Editing an antibody Fv against a Nitrospira MoaD/ThiS family protein

An arginine projects from a helix of the target, a MoaD/ThiS family protein from Nitrospira, and meets the heavy chain of an antibody Fv. All structures and binding outcomes here are in silico predictions, not measurements.

Target: MVTIELLGQLQTVDGERDVAVELTAPVSVRQVIQRQGIQLRHLLQLIREKKVLVTINKKIASDDSLVHDGDAIRLVGHDGFGGSGLGPTHS

Starting design: VH: QVQLVESGGGVVQPGRSLRLSCAASGFTLSKHDMHWVRQAPGKGLEWVAVIENDGGDTSYIESVKGRFTISRDNSKNTLYLQMNSLRVEDTAVYYCALFEWTKTSTFDNWGQGTLVTVSS VL: DVVMTQSPLSLAVTLGQPASISCRSTQSRLGSNRNKYVNWFQQRPGQSPRRLIYKVSNRDSGVPDRFSGSESGTDFTLKISRVEAEDVGLYYCMQGAQLPLTFGQGTKVEIK

Predicted complex (target, then binder):
């Protein structure tokens, strides 16, 4: 089981901040997010634009970093300086 | 208004290649995620691949990884599926399909399909 | 991967009688607690699939109200209250929540 925590006003499309994922083989952070479809699809653009900080097991990582079963991913939005309304429910 | 027209199907021997095309009209292809879905004769629907609207990320079912490549040419408003190392089990009608993530999270529009037959 | 299992795979119905098709998911979470992204498609003989229902119970525009969808846990149901001759064909459930997108095996509906 891999966990994804959304911070800095990032949310799923339905307003949740935690996602649990089953993983059978190592894949990149970007692929993990892509596989979540509707709930996380909107984050792919932000990640490509470097507006999201990625950590794996509390260590700085990137969207190309490999994810293994049992990893804890945190995605932190760029608005950590006071919030600009960058959450998935606001543009 | 929205139209998707697949082409490029045919009869080929195992191990050979085909390139499928899907001509899009009535919308800007580059603004949408585009998918291929296939249906073997007398069988069910199977999702094959997606290319995301910016042309960056792709994803495939496991059985075609390394053999099939989804791509697009936005200047021609055309989606492609390059199918290499074809196997008998790849025999199917191939549909291109428009997927909407925002409201419905489902396929809004389908082409009419193009038949690929892989036989010796 | 989410597996969608349809039952029955074949269904013969007398005109004007109800029909019910079920679809079971291997995962209970197909989206969120509030929204489950389960869809139903109809495929008439020789035609491309047509969307009937999205997000469990929402009928697509132009779909007759004799079609309805519902859920109970991991089970999803398509009902046709009174089968008509034009309802002959294949019916598929699909989960649209996550990749790979996955369909049920299909249910063939016939008039007996």
């Amino acid at each position: 089981m891999v966990t994804i925590e959304l911070l800095g006003q990032l949310q799923t499309v339905d307003g949740e901040r935690d996602v649990a994922v089953e993983l059978t083989a190592p894949v990149s952070v970007r692929q993990v997010i892509q596989r979540q479809g509707i709930q996380l699809r909107h984050l792919l653009q932000l990640i490509r634009e470097k507006k999201v900080l990625v950590t794996i097991n509390k260590k700085i990582a990137s969207d190309d970093s490999l994810v293994h079963d049992g990893d804890a991913i945190r995605l932190v939005g760029h608005d950590g300086f006071g919030g600009s309304g960058l959450g998935p429910t606001h543009s | 208004q929205v139209q998707l027209v697949e082409s490029g199907g045919g009869v080929v021997q195992p191990g050979r290649s085909l390139r499928l095309s899907c001509a899009a009209s009535g919308f800007t292809l580059s603004k949408h995620d585009m998918h291929w879905v296939r249906q073997a004769p007398g069988k069910g629907l199977e999702w094959v691949a997606v290319i995301e609207n910016d042309g960056g990320d792709t994803s495939y079912i496991e059985s075609v990884k390394g053999r099939f490549t989804i791509s697009r040419d936005n200047s021609k408003n055309t989606l492609y599926l390059q199918m290499n190392s074809l196997r008998v089990e790849d025999t199917a009608v191939y549909y291109c399909a428009l997927f909407e993530w925002t409201k419905t999270s489902t396929f809004d529009n389908w082409g009419q399909g193009t038949l690929v037959t892989v036989s010796s | 991967d989410v597996v969608m299992t349809q039952s029955p795979l074949s269904l013969a119905v007398t005109l004007g009688q109800p029909a019910s098709i079920s679809c079971r998911s291997t995962q209970s979470r197909l989206g969120s607690n509030r929204n489950k992204y389960v869809n139903w498609f109809q495929q008439r003989p020789g035609q491309s699939p047509r969307r009937l229902i999205y997000k469990v119970s929402n009928r697509d525009s132009g779909v007759p109200d004799r079609f309805s969808g519902s859920e109970s846990g991991t089970d999803f149901t398509l009902k046709i209250s009174r089968v008509e001759a034009e309802d002959v064909g294949l019916y598929y459930c699909m989960q649209g929540a996550q990749l790979p997108l996955t369909f049920g095996q299909g249910t063939k509906v016939e008039i007996k």

The prefixes H: and L: mark the binder's heavy and light chains, and unprefixed residues belong to the target. Numbering runs sequentially along each chain, not by an antibody scheme. That arginine is Arg41, initially paired with H:Asp33. Each step edits the working design, the best so far, and is compared with it.

Step 1. Claim: the variant with H:D33Y in CDR-H1 and H:T58K in CDR-H2 binds about as well as the working design. True or false? Result: False; it is predicted to bind worse. H:Tyr33 lies against Arg41 and hydrogen-bonds to its backbone, but cannot keep the aspartate's salt bridge. H:Thr58 grazed Gln34, whereas H:Lys58 finds no stable partner. The pose shifts, and hydrogen bonds from H:Glu52 to Gln34 and H:Asn53 to Arg41 disappear. The added bulk or the added positive charge may be responsible. Neither edit is kept.

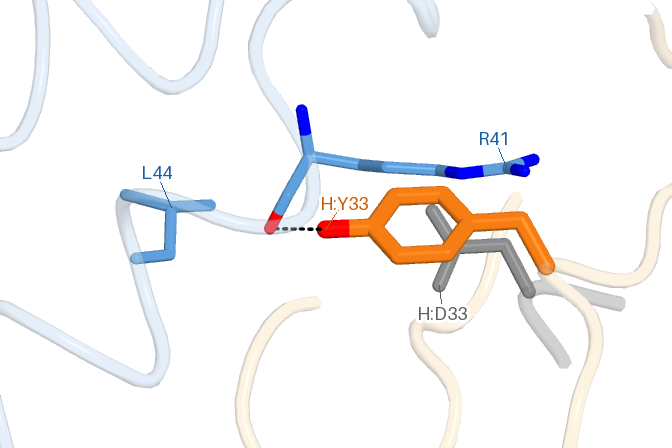
H:D33Y near Arg41 and Leu44, with the old binder laid onto the new pose, the old side chain gray, the new one orange and target residues blue. These views use one predicted model apiece and draw its polar contacts as dashes; the text follows the consensus of the predictions, so the two can differ.

Step 2. Should H:E52D in CDR-H2 with L:G96D in CDR-L3 be considered a gain-of-binding variant? Result: Yes, it is predicted to gain binding. The pose shifts, and the shorter H:Asp52 trades the glutamate's hydrogen bond to Gln34 for a salt bridge with Arg48, while H:Asp57 takes over at Gln34. L:Gly96 only brushed Ile38; L:Asp96 rests against it and forms a backbone-to-backbone hydrogen bond. Either edit could supply the gain, and both enter the working design.

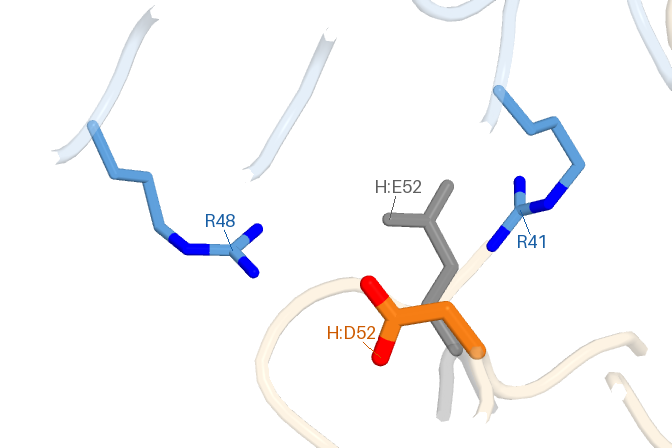
H:E52D near Arg41 and Arg48, with the old binder laid onto the new pose.

Step 3. True or false: H:D54G in CDR-H2 with L:Y37K in CDR-L1 makes the Fv a weaker binder. Result: True, it is predicted to become far weaker. Glycine gives up the salt bridge from H:Asp54 to Arg48. L:Tyr37 hydrogen-bonded to Asp14 and lay against it and Gln39; in a shifted pose, L:Lys37 forms salt bridges with Asp14 and Glu16. These apparently cannot make up for the missing acid, the missing ring or both. The pair is dropped.

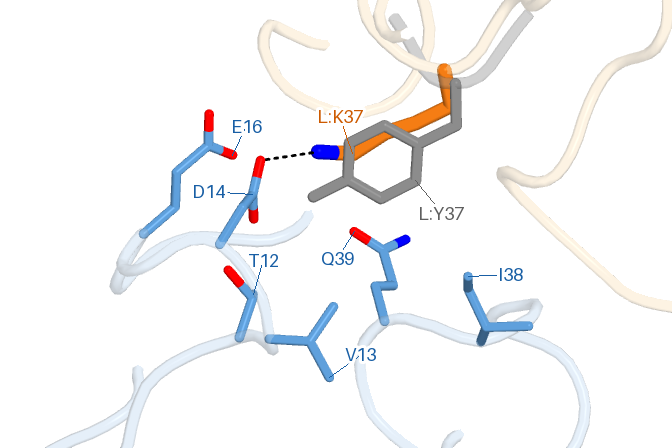
L:Y37K among Val13, Asp14, Glu16, Ile38 and Gln39.

Step 4. If you tried H:D57H in CDR-H2 with L:R34S in CDR-L1, what outcome would you anticipate? Result: A steep decline in predicted binding. H:Asp57 bonded to Gln34, paired with Arg41 and touched Leu44, while L:Arg34 only skimmed Glu16. The variant cannot be placed reliably on the target, so its contacts are unknown. Losing the well-connected aspartate is the likelier cause, though this step cannot show it. Both edits are discarded.

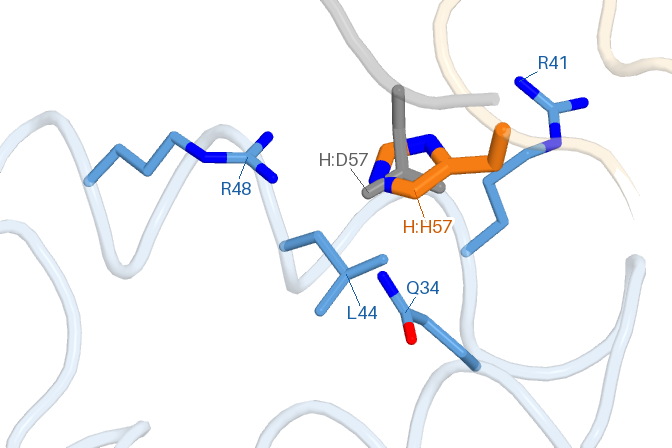
H:D57H with Gln34, Arg41, Leu44 and Arg48.

Step 5. Is the interaction likely to be reinforced by H:D57Q alone? Result: No, it is predicted to be severely undermined. Glutamine still touches Leu44 but loses the Gln34 hydrogen bond and the Arg41 salt bridge. The neighbouring H:Asp52 and H:Asp54 also lose their bridges to Arg48. This single edit suggests that a short, charged side chain here holds the whole acidic loop against the target's arginines. H:Asp57 stays.

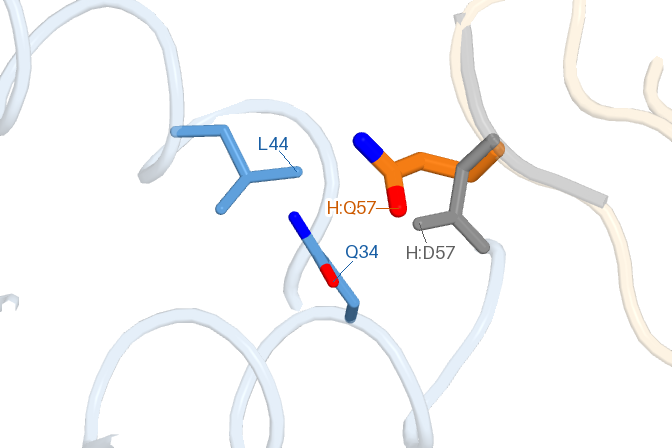
H:D57Q near Gln34 and Leu44, with the old binder laid onto the new pose.

Step 6. True or false: H:T58S with H:K103R in CDR-H3 strengthens binding. Result: True, predicted binding improves. H:Thr58 had no lasting contact, and H:Ser58 just reaches Arg41. H:Lys103 brushed Gln11 and the stretch from Val13 to Gly15, while H:Arg103 brushes only Val13. Such faint contacts do not explain the gain, although a new salt bridge from H:Asp52 to Arg41 may contribute. Both edits are carried forward.

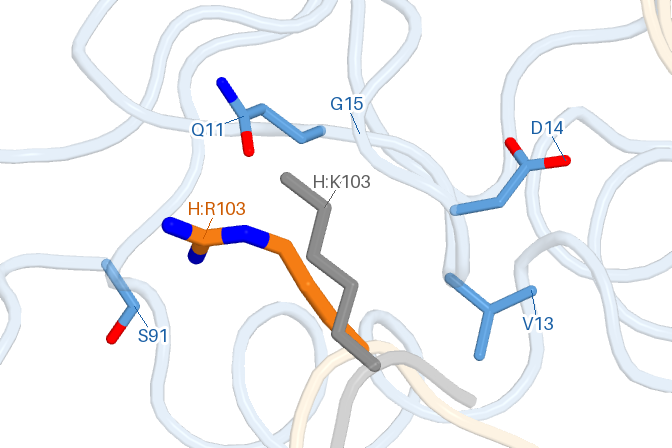
H:K103R beside Gln11, Val13, Asp14 and Gly15.

Step 7. Claim: the variant with L:R29F and L:Y37N, both in CDR-L1, binds about as well as the working design. True or false? Result: False; it is predicted to bind far worse. L:Arg29 touched Met1, but phenylalanine finds no steady partner. L:Tyr37 lay against Asp14, Ile38 and Gln39, hydrogen-bonding to Asp14 and Gln39; asparagine retains only the Gln39 bond. L:Ser32 also lets go of Glu16. A small amide probably cannot fill the ring's place, though the other edit may share the blame. Neither is kept.

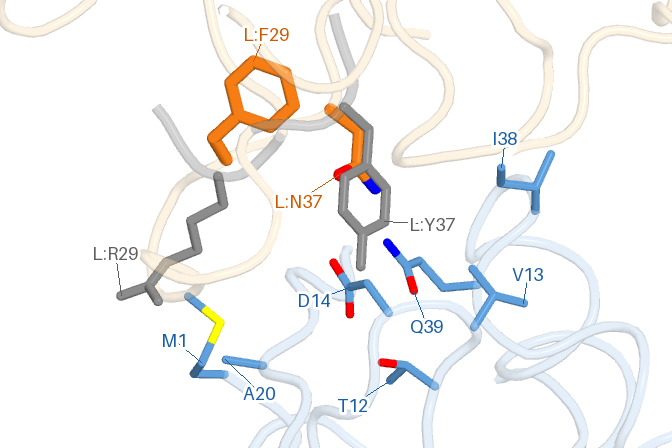
L:Y37N and L:R29F with Met1, Asp14, Ala20, Ile38 and Gln39.

Step 8. Should H:D33A with L:S32T in CDR-L1 be considered a gain-of-binding variant? Result: No, the predicted effect is neutral. Threonine preserves the serine's hydroxyl and its hydrogen bond to Glu16. Alanine loses the salt bridge to Arg41 and hardly reaches it, while H:Asn53 gains a hydrogen bond to Gln45. The H:Asp33 bridge thus seems dispensable in this design, perhaps because H:Asp52 also pairs with Arg41. The working design is unchanged.

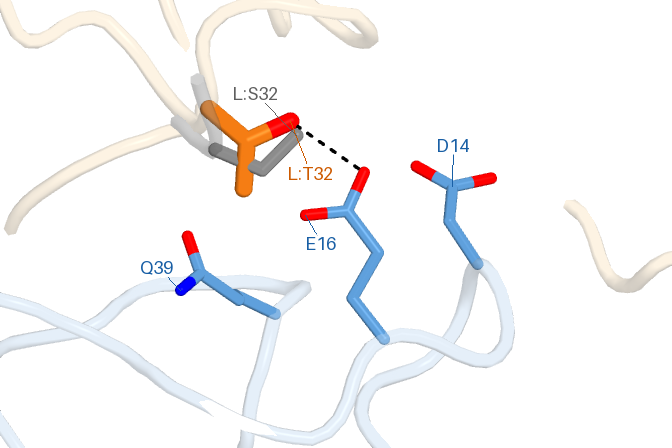
L:S32T near Asp14, Glu16 and Gln39.

Step 9. True or false: H:D52Y with H:D54N makes the Fv a weaker binder. Result: True, it is predicted to become weaker. H:Asp52 formed salt bridges with Arg41 and Arg48, and H:Asp54 with Arg48. Now tyrosine leans on Gly37 and Arg41, and asparagine makes hydrogen bonds involving backbone atoms with Arg41 and Arg48. L:Asp96 also loses its hold on Ile38. Neutral contacts appear to be poor substitutes for charge pairing here, and both aspartates stay.

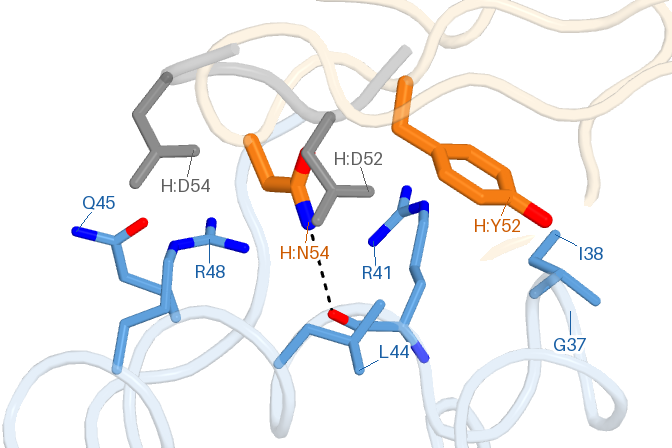
H:D52Y and H:D54N near Gly37, Arg41, Gln45 and Arg48.

Step 10. If you tried H:D57V with L:A97V in CDR-L3, what outcome would you anticipate? Result: A large decline in predicted binding. In a shifted pose, H:Val57 nestles against Arg30, Gln31, Gln34 and Leu44, and its backbone bonds to Gln34, but the aspartate's salt bridge to Arg48 is gone. L:Val97, like the alanine, only grazes Gln36 and Gly37. H:Trp101 loses contact with Val13 and Ile38. Consistent with step 5, broader packing does not seem to replace the charge at H:57. The edits are dropped.

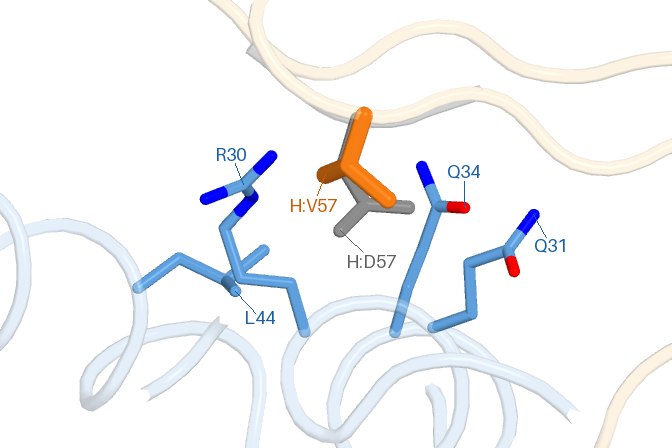
H:D57V near Arg30, Gln31, Gln34 and Leu44, with the old binder laid onto the new pose.

Step 11. Is the interaction likely to be reinforced by L:S32R with L:D96S? Result: No, it is predicted to be badly undermined. L:Arg32 turns the serine's hydrogen bond with Glu16 into a salt bridge, but L:Ser96 loses the backbone bond and close contact with Ile38. The pose shifts, and H:Trp101 and H:Thr102 leave Val13. Since glycine at L:96 also lacked that backbone bond, aspartate may help shape the loop, though the bulky arginine could equally disturb the fit. Neither edit is kept.

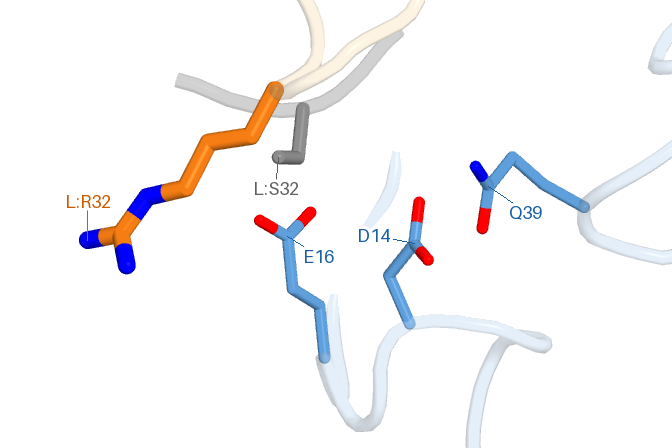
L:S32R near Asp14, Glu16 and Gln39.

Step 12. True or false: H:V50N in CDR-H2 strengthens binding. Result: False; predicted binding is essentially unchanged. Valine and asparagine both make only glancing contact with Arg41, which may be why polarity matters little here. H:Asp52 loses its Arg41 bridge, while H:Asn53 gains a hydrogen bond to Gln45. The working design keeps valine.

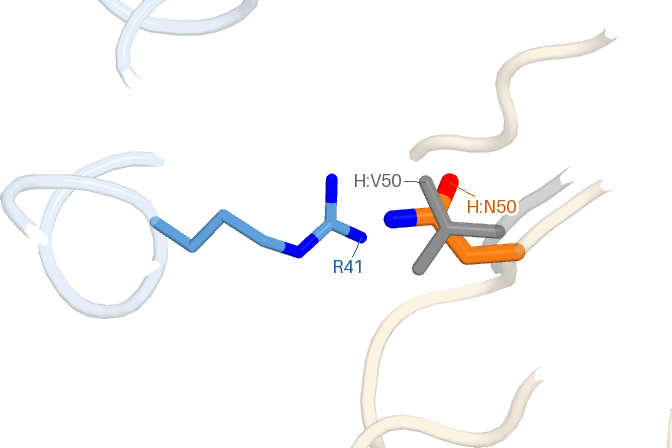
H:V50N beside Arg41.

Step 13. Claim: the variant with H:D57W and L:Y37R binds about as well as the working design. True or false? Result: False; it is predicted to bind far worse. Tryptophan lies against Gly37 and Leu44 without the aspartate's bonds to Gln34 and Arg48, and H:Asp52 and H:Asp54 lose Arg48 too. L:Arg37 forms a salt bridge with Asp14 and touches Gln39, but gives up the tyrosine's contact with Ile38. The disrupted acidic loop recalls step 5 and could account for the loss by itself. Both edits are discarded.

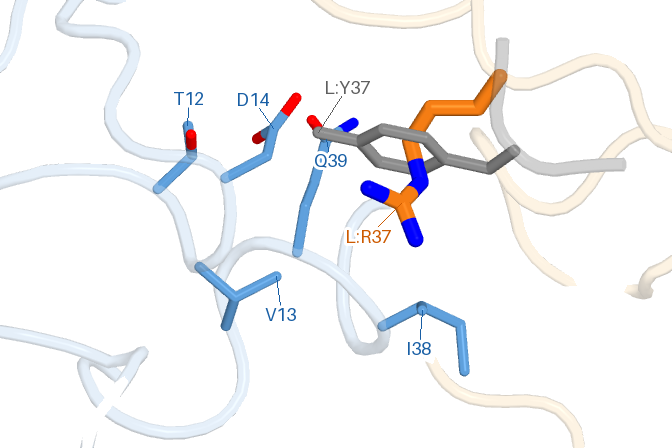
L:Y37R among Val13, Asp14, Ile38 and Gln39.

Step 14. Should L:L101Y in CDR-L3 be considered a gain-of-binding variant? Result: Yes, it is predicted to gain binding. Leucine made no lasting contact. The longer tyrosine settles against Gly37, which L:Leu99 no longer touches, and hydrogen-bonds to the backbone of Ile38. Glycine leaves the main chain exposed, which plausibly suits a flat ring tipped with a hydroxyl. This edit acts alone, earns the credit and joins the working design.

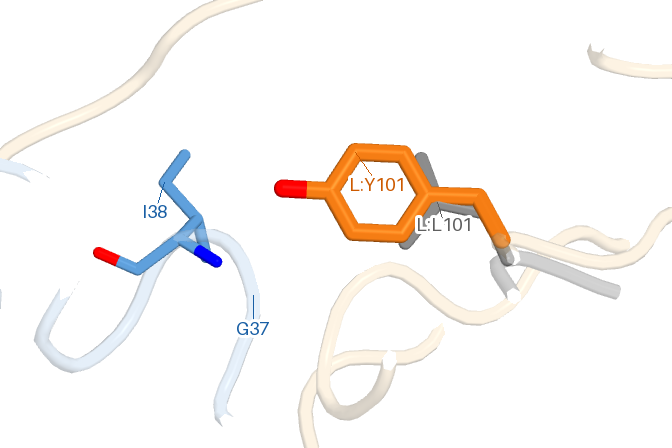
L:L101Y beside Gly37 and Ile38.

Step 15. True or false: L:N35H in CDR-L1 with L:L99D in CDR-L3 makes the Fv a weaker binder. Result: False; its predicted binding barely shifts. Histidine still touches Asp14 but loses the asparagine's hydrogen bonds to Asp14 and Glu16. L:Asp99 keeps the leucine's backbone bond with Arg35 and adds a salt bridge to Arg41, while H:Asp52 loses its own bridge to that arginine. Gains and losses may cancel, and the edits are not adopted.

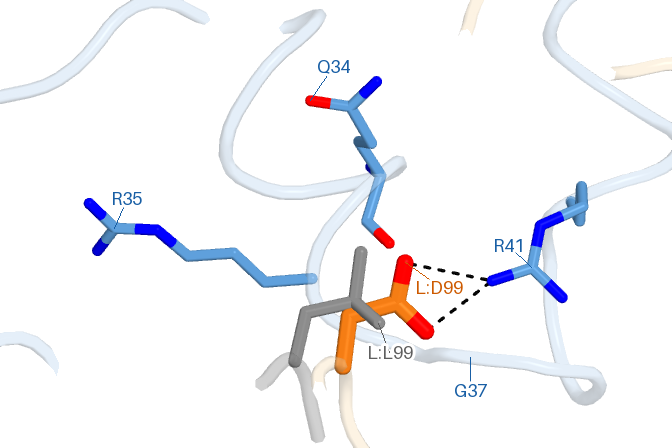
L:L99D near Gln34, Arg35, Gly37 and Arg41.

The best design is the one from step 14, carrying H:E52D, H:T58S, H:K103R, L:G96D and L:L101Y. It is predicted to bind far better than the start, and its interface is modelled with confidence.

Final design: VH: QVQLVESGGGVVQPGRSLRLSCAASGFTLSKHDMHWVRQAPGKGLEWVAVIDNDGGDSSYIESVKGRFTISRDNSKNTLYLQMNSLRVEDTAVYYCALFEWTRTSTFDNWGQGTLVTVSS VL: DVVMTQSPLSLAVTLGQPASISCRSTQSRLGSNRNKYVNWFQQRPGQSPRRLIYKVSNRDSGVPDRFSGSESGTDFTLKISRVEAEDVGLYYCMQDAQLPYTFGQGTKVEIK

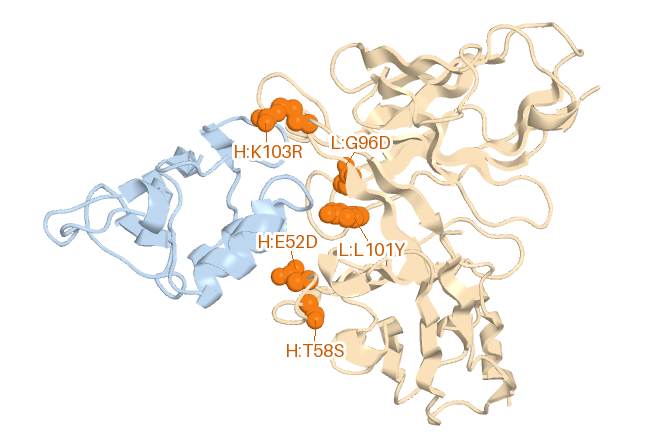
The whole final complex, with the target pale blue, the binder pale orange and side chains that differ from the start as orange spheres.

The predictions favor short acidic side chains in CDR-H2 facing Arg41 and Arg48. H:Asp57 has the clearest support: every variant replacing it fares far worse, including a lone glutamine substitution. H:Asp52 and H:Asp54 complete the cluster, though they are tested only in paired edits. H:33 seems to tolerate alanine, and H:50 accepts asparagine.

At the loop around Gly37 and Ile38, the predictions favor tyrosine at L:101 and aspartate at L:96, both bonding to the target's backbone, alongside the backbone bond from L:99 to Arg35. Around Val13, Asp14 and Glu16, the final model uses the rings of L:Tyr37 and H:Trp101, a small hydroxyl side chain at L:32, and H:Arg103, which here bonds to Gln11 and the Val13 backbone. H:Arg103 arrives together with H:Ser58, so their shares are unknown. The predictions argue against neutralizing the acidic loop, swapping L:Tyr37 for a non-aromatic residue, or counting on a new salt bridge to repay a disturbed fit.